Substitutions in a helical minibinder against an IPExxxVDY family protein

A tyrosine, set in a helix beside a second tyrosine and a turn away from a phenylalanine, was the most distinctive residue of the site. The target was an IPExxxVDY family protein from Flavobacteriales, possibly a single domain of it, and the binder was a 65-residue minibinder. All structures and outcomes described here came from computation, and none from an experiment.

Target sequence: MAKVKHYTLDEIVEDDFSLIAIHSSCEGYYLAFLLNSHCKSSFVQSKNSKVSKQQMDYPFESYEWIDPINGIEIRIISNKHLIFQDENQKGSSLFDLPKTKELYLVKDLKDVDYIIKIKTGIETQLLLDKMESIVQISYRYLIDQSQLNLDLIKT

Starting binder sequence: NKIERKIERLEEIKQELQYEIEKAESSKDKDEEEIAELERMYAFAEDIYKQAKEQLEELIKKANQ

Predicted starting complex, target first:
Amino acid sequence: MAKVKHYTLDEIVEDDFSLIAIHSSCEGYYLAFLLNSHCKSSFVQSKNSKVSKQQMDYPFESYEWIDPINGIEIRIISNKHLIFQDENQKGSSLFDLPKTKELYLVKDLKDVDYIIKIKTGIETQLLLDKMESIVQISYRYLIDQSQLNLDLIKT
Amino acid sequence: NKIERKIERLEEIKQELQYEIEKAESSKDKDEEEIAELERMYAFAEDIYKQAKEQLEELIKKANQ
């Protein structure tokens, strides 16, 4: 036997996750703090905050709760990022206010402030129920993914 | 300014957590799990605080050029 070919059946990865929409005026660090306090979570700021698509560099603010021992992988991701465009020579004018461009993680949900991505570890409805005590969350719901562009969420 | 407000708020959070940790450590019915939770929340606030301070230092350096 000169050669053995190995086919790994586990290389087909399905991006299977739940998404919770969060409406809150809190800054992201404070939302993560409130979740840690009320839901006994352990979110920390993501130090690798780059979106890992090769063509993309969208620095959405994010927090992560990753506990391999208990099988937890959950992220809080800001749905909006502001780009300040003062450096754009083509449109710049002394009589205009500086331009800002808004980028969205999920463009179809522009009114959502944060998205919680649950890959594993907690039942989605359980986490939704635990958030009830956080008065700073004005509205929360399970996102129906079926008609959304989720390209920036998939890693 | 937004970054300075974030730093001030984080200083308040850290101070409140330090107080709660000291109170829990001196309690007659000491709850080690509660203390560990409070210490994790303090570490979170400290990490964000350090990053905000570094960001402010970079802004000050640019303003002085």
């Amino acid at each position: 036997m000169a050669k053995v070919k190995h086919y790994t059946l586990d290389e087909i990865v399905e991006d299977d996750f739940s998404l919770i929409a969060i409406h809150s005026s809190c800054e992201g660090y404070y939302l993560a703090f409130l979740l840690n306090s009320h839901c006994k979570s352990s979110f920390v700021q993501s130090k690798n905050s780059k979106v890992s698509k090769q063509q993309m560099d969208y620095p959405f603010e994010s927090y992560e709760w990753i506990d391999p021992i208990n099988g937890i992988e959950i992220r809080i991701i800001s749905n909006k990022h502001l780009i300040f465009q003062d450096e754009n020579q083509k449109g710049s004018s002394l009589f205009d206010l500086p331009k800002t461009k808004e980028l969205y993680l999920v463009k179809d949900l522009k009114d959502v402030d944060y998205i919680i991505k649950i890959k594993t570890g907690i039942e989605t409805q359980l986490l939704l129920d635990k958030m009830e005590s956080i008065v700073q969350i004005s509205y929360r719901y399970l996102i129906d993914q079926s008609q959304l562009n989720l390209d920036l969420i998939k890693t | 300014n937004k970054i300075e407000r974030k730093i001030e708020r984080l200083e308040e959070i850290k101070q409140e957590l330090q107080y709660e940790i000291e109170k829990a450590e001196s309690s007659k019915d000491k709850d080690e799990e509660e203390i560990a939770e409070l210490e994790r929340m303090y570490a979170f606030a400290e990490d964000i605080y350090k990053q905000a301070k570094e960001q402010l230092e970079e802004l000050i350096k640019k303003a002085n050029q």

That tyrosine was the target's Tyr29, and its aromatic neighbours were Tyr30 and Phe33. From the binder's first helix, Lys6 and Leu10 packed against Tyr29, while Arg9 hydrogen-bonded to it and made a salt bridge with the target's Glu27. Binder Ile13 lay against Tyr30 and Phe33, and binder Leu17 against Phe33.

From the binder's second helix, Phe44 reached into a patch formed by the target's Tyr29, Ala32, Phe33, Phe43, Val44 and Tyr63. Around it, Met41 rested on target Ser37, Ile48 rested on target Tyr29 and Gln45, and Gln51 hydrogen-bonded to Gln45. A script chose the substitutions, which were all in the binder, and each design was built on and compared with the best design so far.

1. Leu10Tyr was predicted to be strongly deleterious. Leucine had packed against the target's Tyr29, but with tyrosine in its place the binder could not be positioned reliably, so there were no new contacts to interpret. Two aromatic rings can stack well given room and a suitable angle. Here the longer, more rigid side chain may have had neither. The starting design was kept.

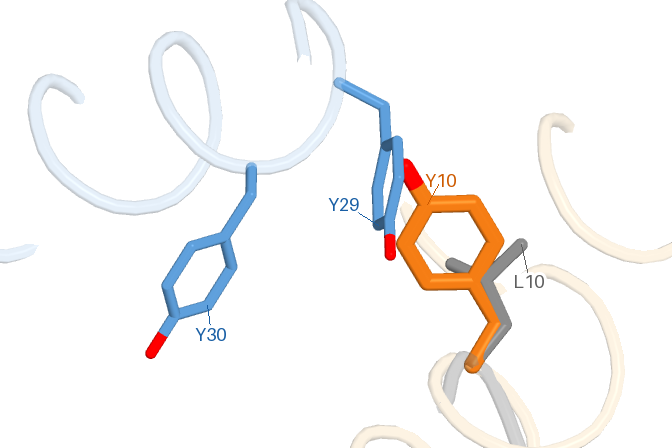
Leu10Tyr laid onto the earlier design's pose near target Tyr29 and Tyr30, with the old side chain in gray, the new one in orange and the target's residues in blue. The close-ups each come from a single predicted structure, whose polar contacts are dashed; a bond that most other predictions lack is treated as absent in the text.

2. Leu10Phe also carried a large predicted penalty and was discarded. The leucine's contact with target Tyr29 again gave way to an uncertain binding mode. Since phenylalanine is tyrosine without the hydroxyl, that polar group could not be the whole explanation for the previous result. The likelier inference was that position 10 suited a branched aliphatic side chain better than a flat ring.

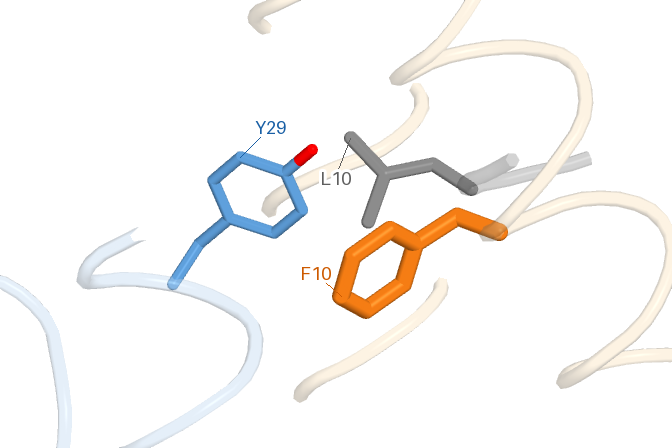
Leu10Phe, shown with the target's Tyr29.

3. For Lys6Gln/Arg9Ala, the prediction was strongly deleterious, and the pair was dropped. Lys6 had lain against target Tyr29, and Arg9 had supplied both a hydrogen bond to that tyrosine and the salt bridge to Glu27. The new design had no dependable pose. Alanine could make neither of the arginine's polar interactions, and together the substitutions removed two positive charges near an acidic target residue, but their separate effects could not be told apart.

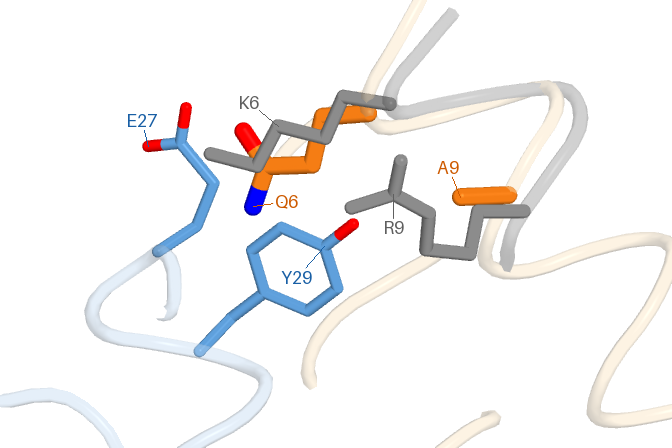
Lys6Gln/Arg9Ala beside Glu27 and Tyr29 of the target.

4. Phe44Asn/Ile48Val was predicted to be highly deleterious, leaving the starting design in place. Phe44 had filled the largely hydrophobic patch between the target's Tyr29, Phe33 and Val44, and Ile48 had covered Tyr29 and Gln45. No convincing complex emerged after the change. A small polar amide is a poor replacement for a phenyl ring in such surroundings, which made Phe44Asn the natural suspect, although this design did not isolate it.

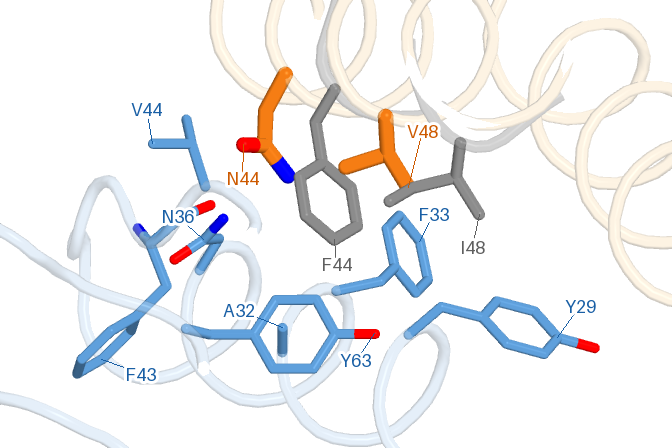
Phe44Asn/Ile48Val among target residues including Tyr29, Ala32, Phe33, Phe43, Val44 and Tyr63.

5. Lys6Val/Ile13Trp was set aside as strongly deleterious in the prediction. The original residues had packed on the target's aromatic group, Lys6 on Tyr29 and Ile13 on Tyr30 and Phe33, and without them the binder's placement became uncertain. Valine has far less reach than lysine, while tryptophan needs far more room than isoleucine. A gap at one position, crowding at the other, or both could have been responsible.

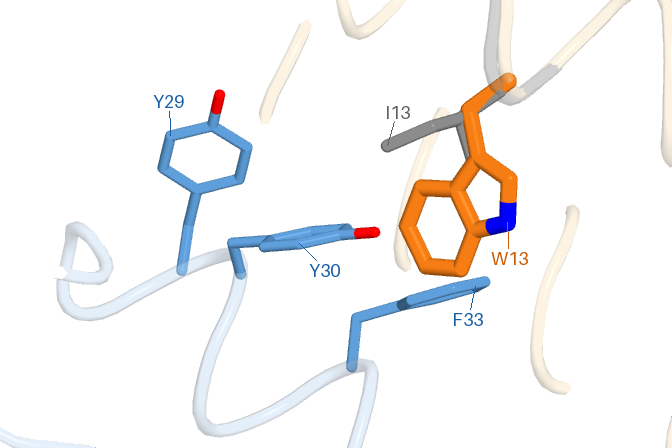
Ile13Trp superposed on the earlier design's pose, with target Tyr29, Tyr30 and Phe33.

6. Lys2Tyr/Lys6Ser likewise had a large deleterious effect on predicted binding and was not retained. Lys2 had only grazed the target's Glu27, whereas Lys6 had a definite contact with Tyr29. The variant could not be docked with any certainty. Serine is too short to reproduce the packing of a lysine chain, and positive charge was again removed near Glu27, though the tyrosine at position 2 may have contributed too.

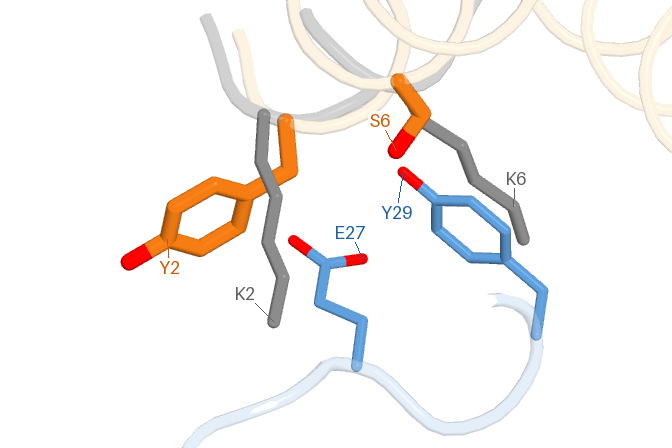
Lys2Tyr/Lys6Ser in the vicinity of the target's Glu27 and Tyr29.

7. Ile13Arg, on its own, was predicted to be severely deleterious and was rejected. Isoleucine had presented a compact hydrocarbon surface to the target's Tyr30 and Phe33, while the arginine variant settled into no clear pose. Arginine can lie against aromatic rings, but it is long and its charged end is costly to shield from water. This position appeared to prefer a nonpolar side chain that fitted the space closely.

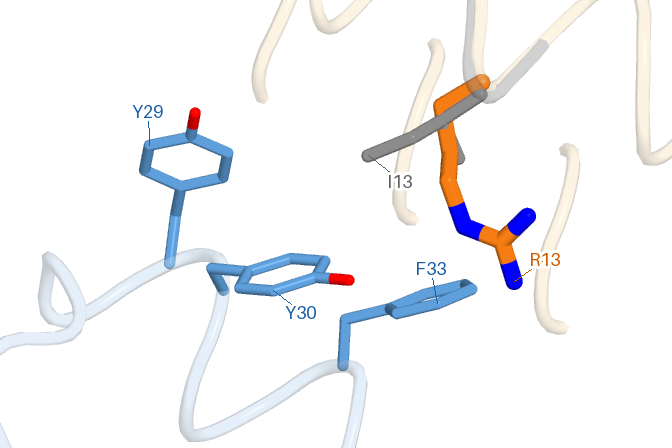
Ile13Arg overlaid on the earlier design's pose, next to target Tyr29, Tyr30 and Phe33.

8. Lys6Glu was computed to be strongly deleterious as well, so the starting design stood. The lysine had packed against target Tyr29, and no trustworthy arrangement was found for the glutamate variant. This was the first design to change position 6 alone, and it showed that the position mattered in its own right. Repulsion from the target's Glu27 was one plausible cause, and the shorter hydrocarbon stretch available to cover Tyr29 was another.

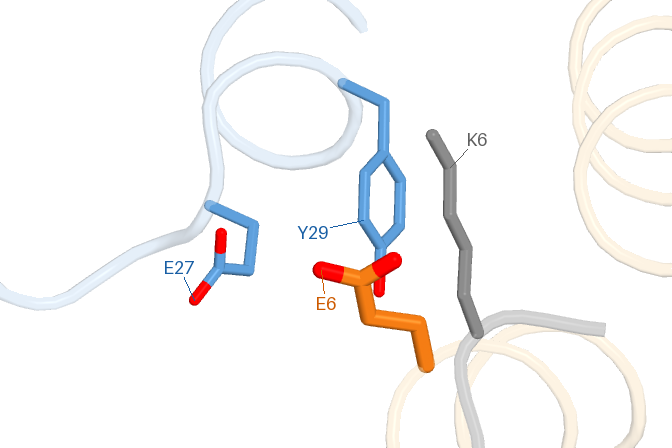
Lys6Glu with target residues Glu27 and Tyr29.

9. With Lys6Tyr, the predicted effect was again heavily deleterious, and the substitution was abandoned. The contact with target Tyr29 was replaced by no well-defined interface. Tyrosine is uncharged, so repulsion could not be a general explanation for the results at position 6. Every replacement tried there lacked lysine's combination of a long, flexible chain and a positive tip, and either feature may have been what this edge of the site needed.

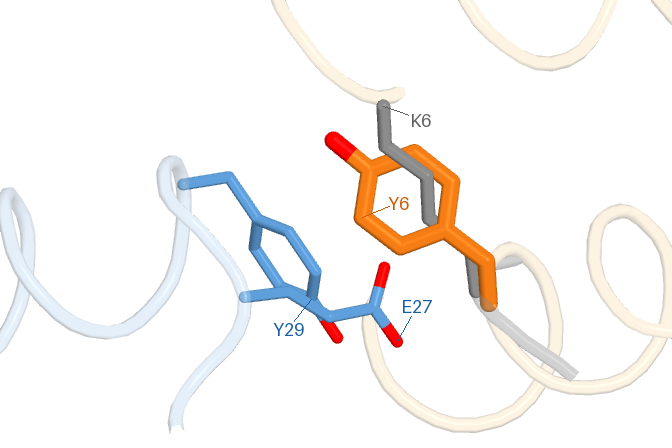
Lys6Tyr placed on the earlier design's pose, alongside the target's Glu27 and Tyr29.

10. Ile13Pro/Phe44Asn was predicted to be strongly deleterious and went no further. It removed the binder's packing on target Tyr30 and Phe33 from the first helix and its ring in the hydrophobic patch from the second, and the resulting pose was unreliable. Proline within a helix also lacks the amide hydrogen needed for regular backbone bonding and tends to introduce a kink. Either substitution could plausibly have been enough.

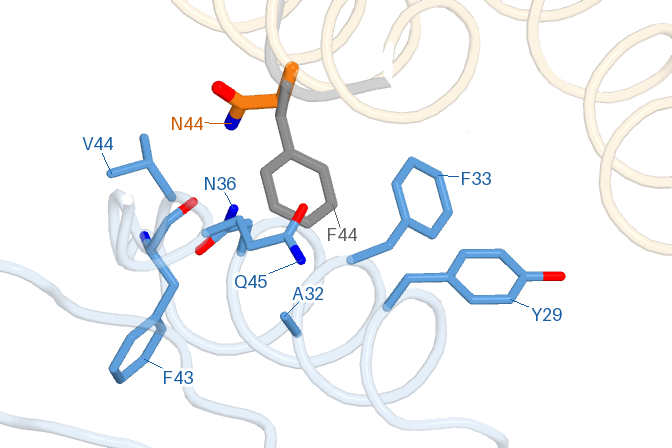
Phe44Asn mapped onto the earlier design's pose, with target residues including Tyr29, Ala32, Phe33, Phe43 and Val44.

11. Leu10Phe/Phe44Leu proved strongly deleterious in the calculation and was also discarded. The pair exchanged the leucine on target Tyr29 with the phenylalanine in the neighbouring patch, preserving the binder's composition but yielding no credible complex. Because Leu10Phe had already been very damaging alone, this design said little about whether leucine could serve at position 44.

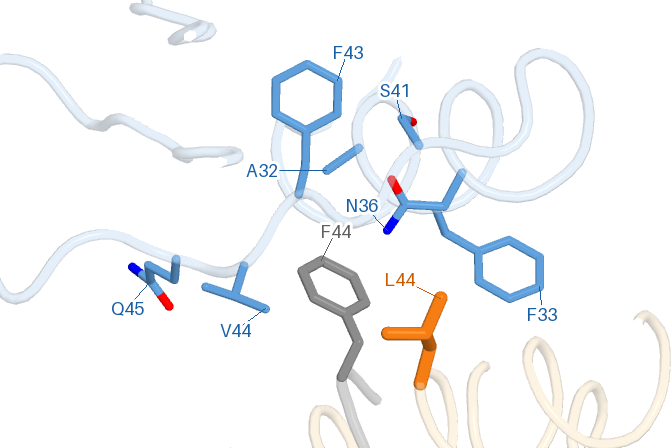
Phe44Leu, with target residues including Ala32, Phe33, Phe43 and Val44.

12. Ile48Val/Glu57Ala was predicted to be beneficial and became the best design so far. Ile48 had packed on the target's Tyr29 and Gln45, and the smaller valine kept only the Tyr29 contact. Nearby, binder Gln51 went from hydrogen-bonding with Gln45 to simply resting against it. Position 57 had no persistent contact with the target as either glutamate or alanine. These contacts did not explain the gain, which could not be assigned to either substitution. Valine was evidently acceptable at position 48, however, which added to the suspicion that Phe44Asn had caused the loss in the fourth design.

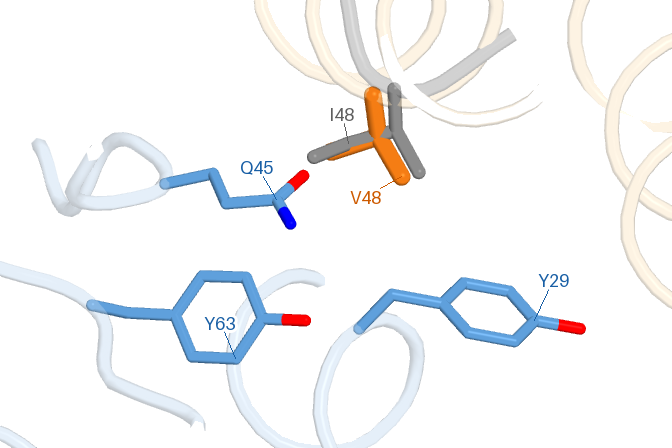
Ile48Val near the target's Tyr29, Gln45 and Tyr63.

13. Ile13Val/Asp47Glu was predicted to be strongly deleterious relative to that new best design, and was dropped. Ile13 had packed on target Tyr30 and Phe33, while Asp47 had just brushed Gln45. Although both substitutions were conservative, one removing a carbon and the other adding one, the binder no longer had a well-determined position. Valine may have fallen short of the aromatic rings, but an effect of the longer acid could not be excluded.

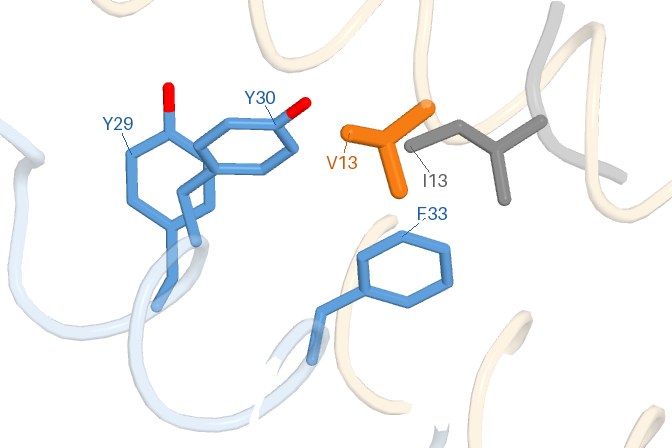
Ile13Val facing Tyr29, Tyr30 and Phe33 of the target.

14. Ile13Val/Glu33Val met a similarly large predicted penalty and was not kept. The binder's Glu33 had made no lasting contact with the target, so the direct change at the interface was the shortening of Ile13 against Tyr30 and Phe33. Once more the pose was unresolved. Two deleterious designs sharing Ile13Val suggested that the fit there was sensitive to a single methyl group. That remained an inference, since valine at position 33 could itself have destabilized the second helix.

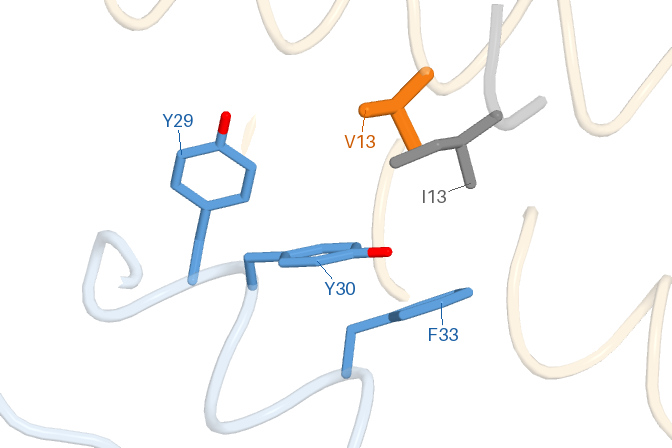
Ile13Val in the design that also carried Glu33Val, with target Tyr29, Tyr30 and Phe33.

15. Glu37His was predicted to be strongly beneficial, and it was carried forward together with Ile48Val/Glu57Ala. Glutamate had only skimmed the target's Asn36, Ser37 and Lys40. Histidine hydrogen-bonded to the backbone of Asn36 and packed against Lys40. Unlike a carboxylate, an imidazole can donate a hydrogen bond to a backbone carbonyl and offer a flat face to a lysine chain, which probably suited this spot where the target's helix gave way to a loop.

The interface also shifted elsewhere. Binder Arg40 gained a hydrogen bond to target Ser42, Met41 gained packing on Asn36, and Arg9 on Tyr30. Meanwhile, binder Leu17 eased away from target Phe33, Phe44 from Phe43, and Gln51 lost its packing on Gln45.

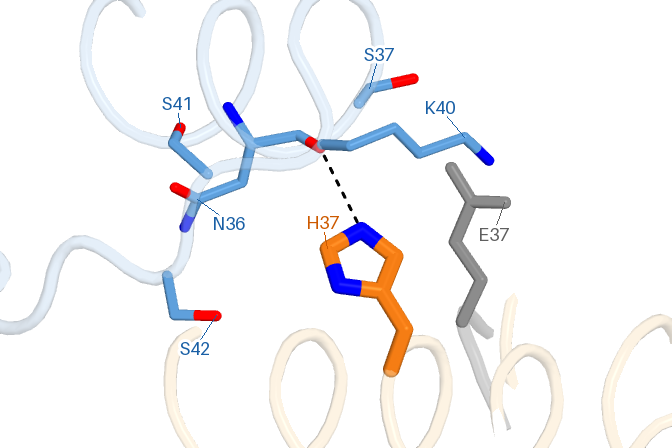
Glu37His with the target's Asn36, Ser37, Lys40, Ser41 and Ser42.

16. Leu17Ala/Arg40Leu was predicted to be deleterious, and the Glu37His design remained the best so far. Leu17 had by then been in only marginal contact with target Phe33, and alanine made no steady contact. At binder position 40, leucine still packed against target Ser42 but could not make the arginine's hydrogen bond. Trading a polar interaction for hydrocarbon beside a serine was a reasonable explanation, although the loss of the leucine at position 17 may have shared in the cost.

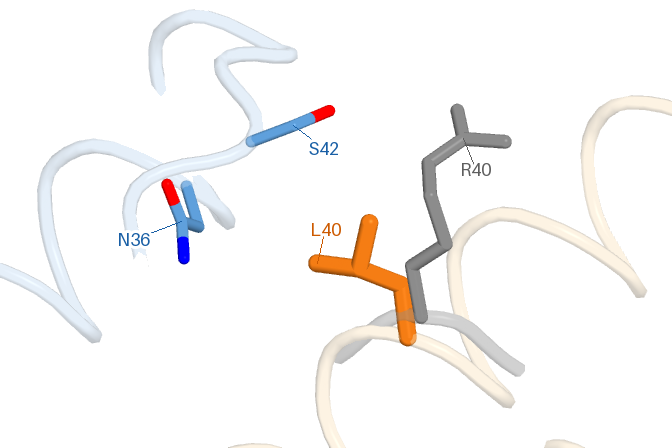
Arg40Leu beside target Asn36 and Ser42.

17. For Arg9His/Gln51Ser the prediction was beneficial, and both substitutions joined the best design so far. In the parent design, Arg9 had packed on the target's Tyr29 and Tyr30, without its initial salt bridge to Glu27. Histidine kept that packing and added a hydrogen bond to Tyr29. Gln51 had been hydrogen-bonded to target Gln45 again, and serine preserved this bond with a shorter side chain.

In addition, binder Asp47 gained a hydrogen bond to Gln45, Val48 came to pack on it, and Phe44 recovered its contact with target Phe43. The smaller residues may have let the helices seat more closely, but neither substitution could be credited alone.

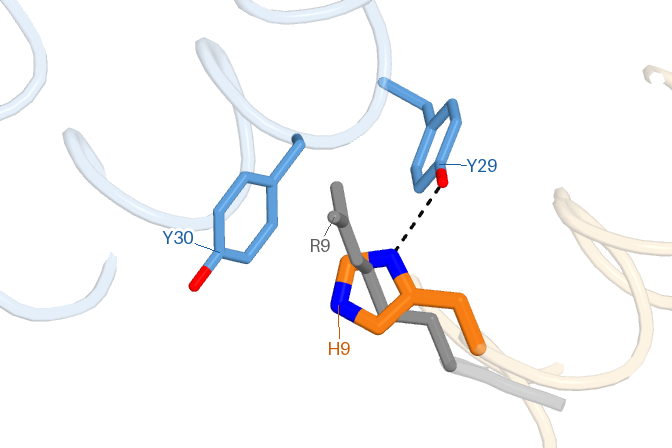
Arg9His against the target's Tyr29 and Tyr30.

18. Val48Ala/Ser51His was predicted to be strongly deleterious and was rejected. Val48 had packed on the target's Tyr29 and Gln45, and Ser51 had hydrogen-bonded to Gln45. Neither replacement kept a steady contact, and the hydrogen bond from binder Asp47 to Gln45 disappeared too. Alanine was probably too small to fill a space that isoleucine and valine had occupied, and histidine may have been too rigid to bond as glutamine and serine had. Their individual shares of the loss were unknown.

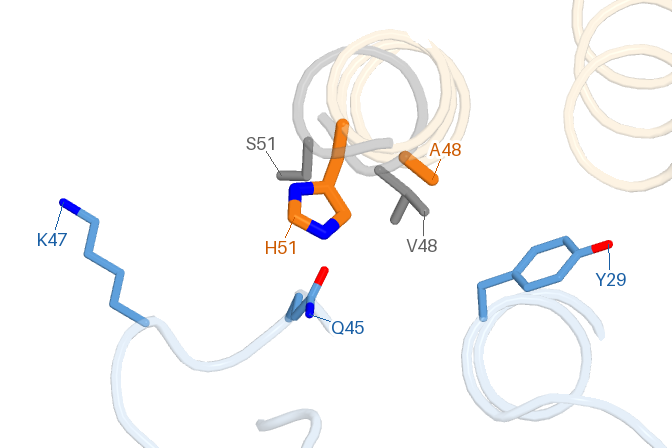
Val48Ala/Ser51His near target Tyr29, Gln45 and Lys47.

The best design overall was the seventeenth, carrying Arg9His/Glu37His/Ile48Val/Gln51Ser/Glu57Ala. It was predicted to bind far better than the starting design, and its interface was modelled with confidence.

Final binder sequence: NKIERKIEHLEEIKQELQYEIEKAESSKDKDEEEIAHLERMYAFAEDVYKSAKEQLAELIKKANQ

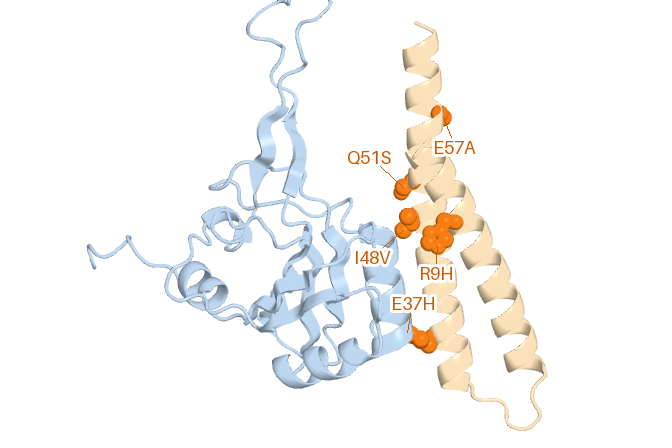
The whole final complex, with the target in pale blue, the binder in pale orange and the side chains that differ from the start as orange spheres.

The predictions favored a binder that kept a close fit around the target's aromatic residues. On the first helix, that meant the long, positively charged Lys6 and the aliphatic Leu10 against Tyr29, with Ile13 against Tyr30 and Phe33. On the second, it meant the Phe44 ring in the hydrophobic patch, although this residue was never changed alone, with Met41 on Phe33, Asn36 and Ser37, and a branched residue such as Val48 on Tyr29 and Gln45.

Around this core, the predictions favored side chains able to make hydrogen bonds. The clearest case was His37, bonded to the target's Asn36 backbone and resting on Lys40. Less directly supported were His9 toward Tyr29, Arg40 toward Ser42, and Asp47 and Ser51 toward Gln45. They disfavored aromatic rings at position 10, glutamate or tyrosine at position 6, and arginine at position 13. Paired substitutions also argued, less firmly, against any other change in size at position 13, a small polar residue at 44, leucine at 40, and alanine at 48 combined with histidine at 51.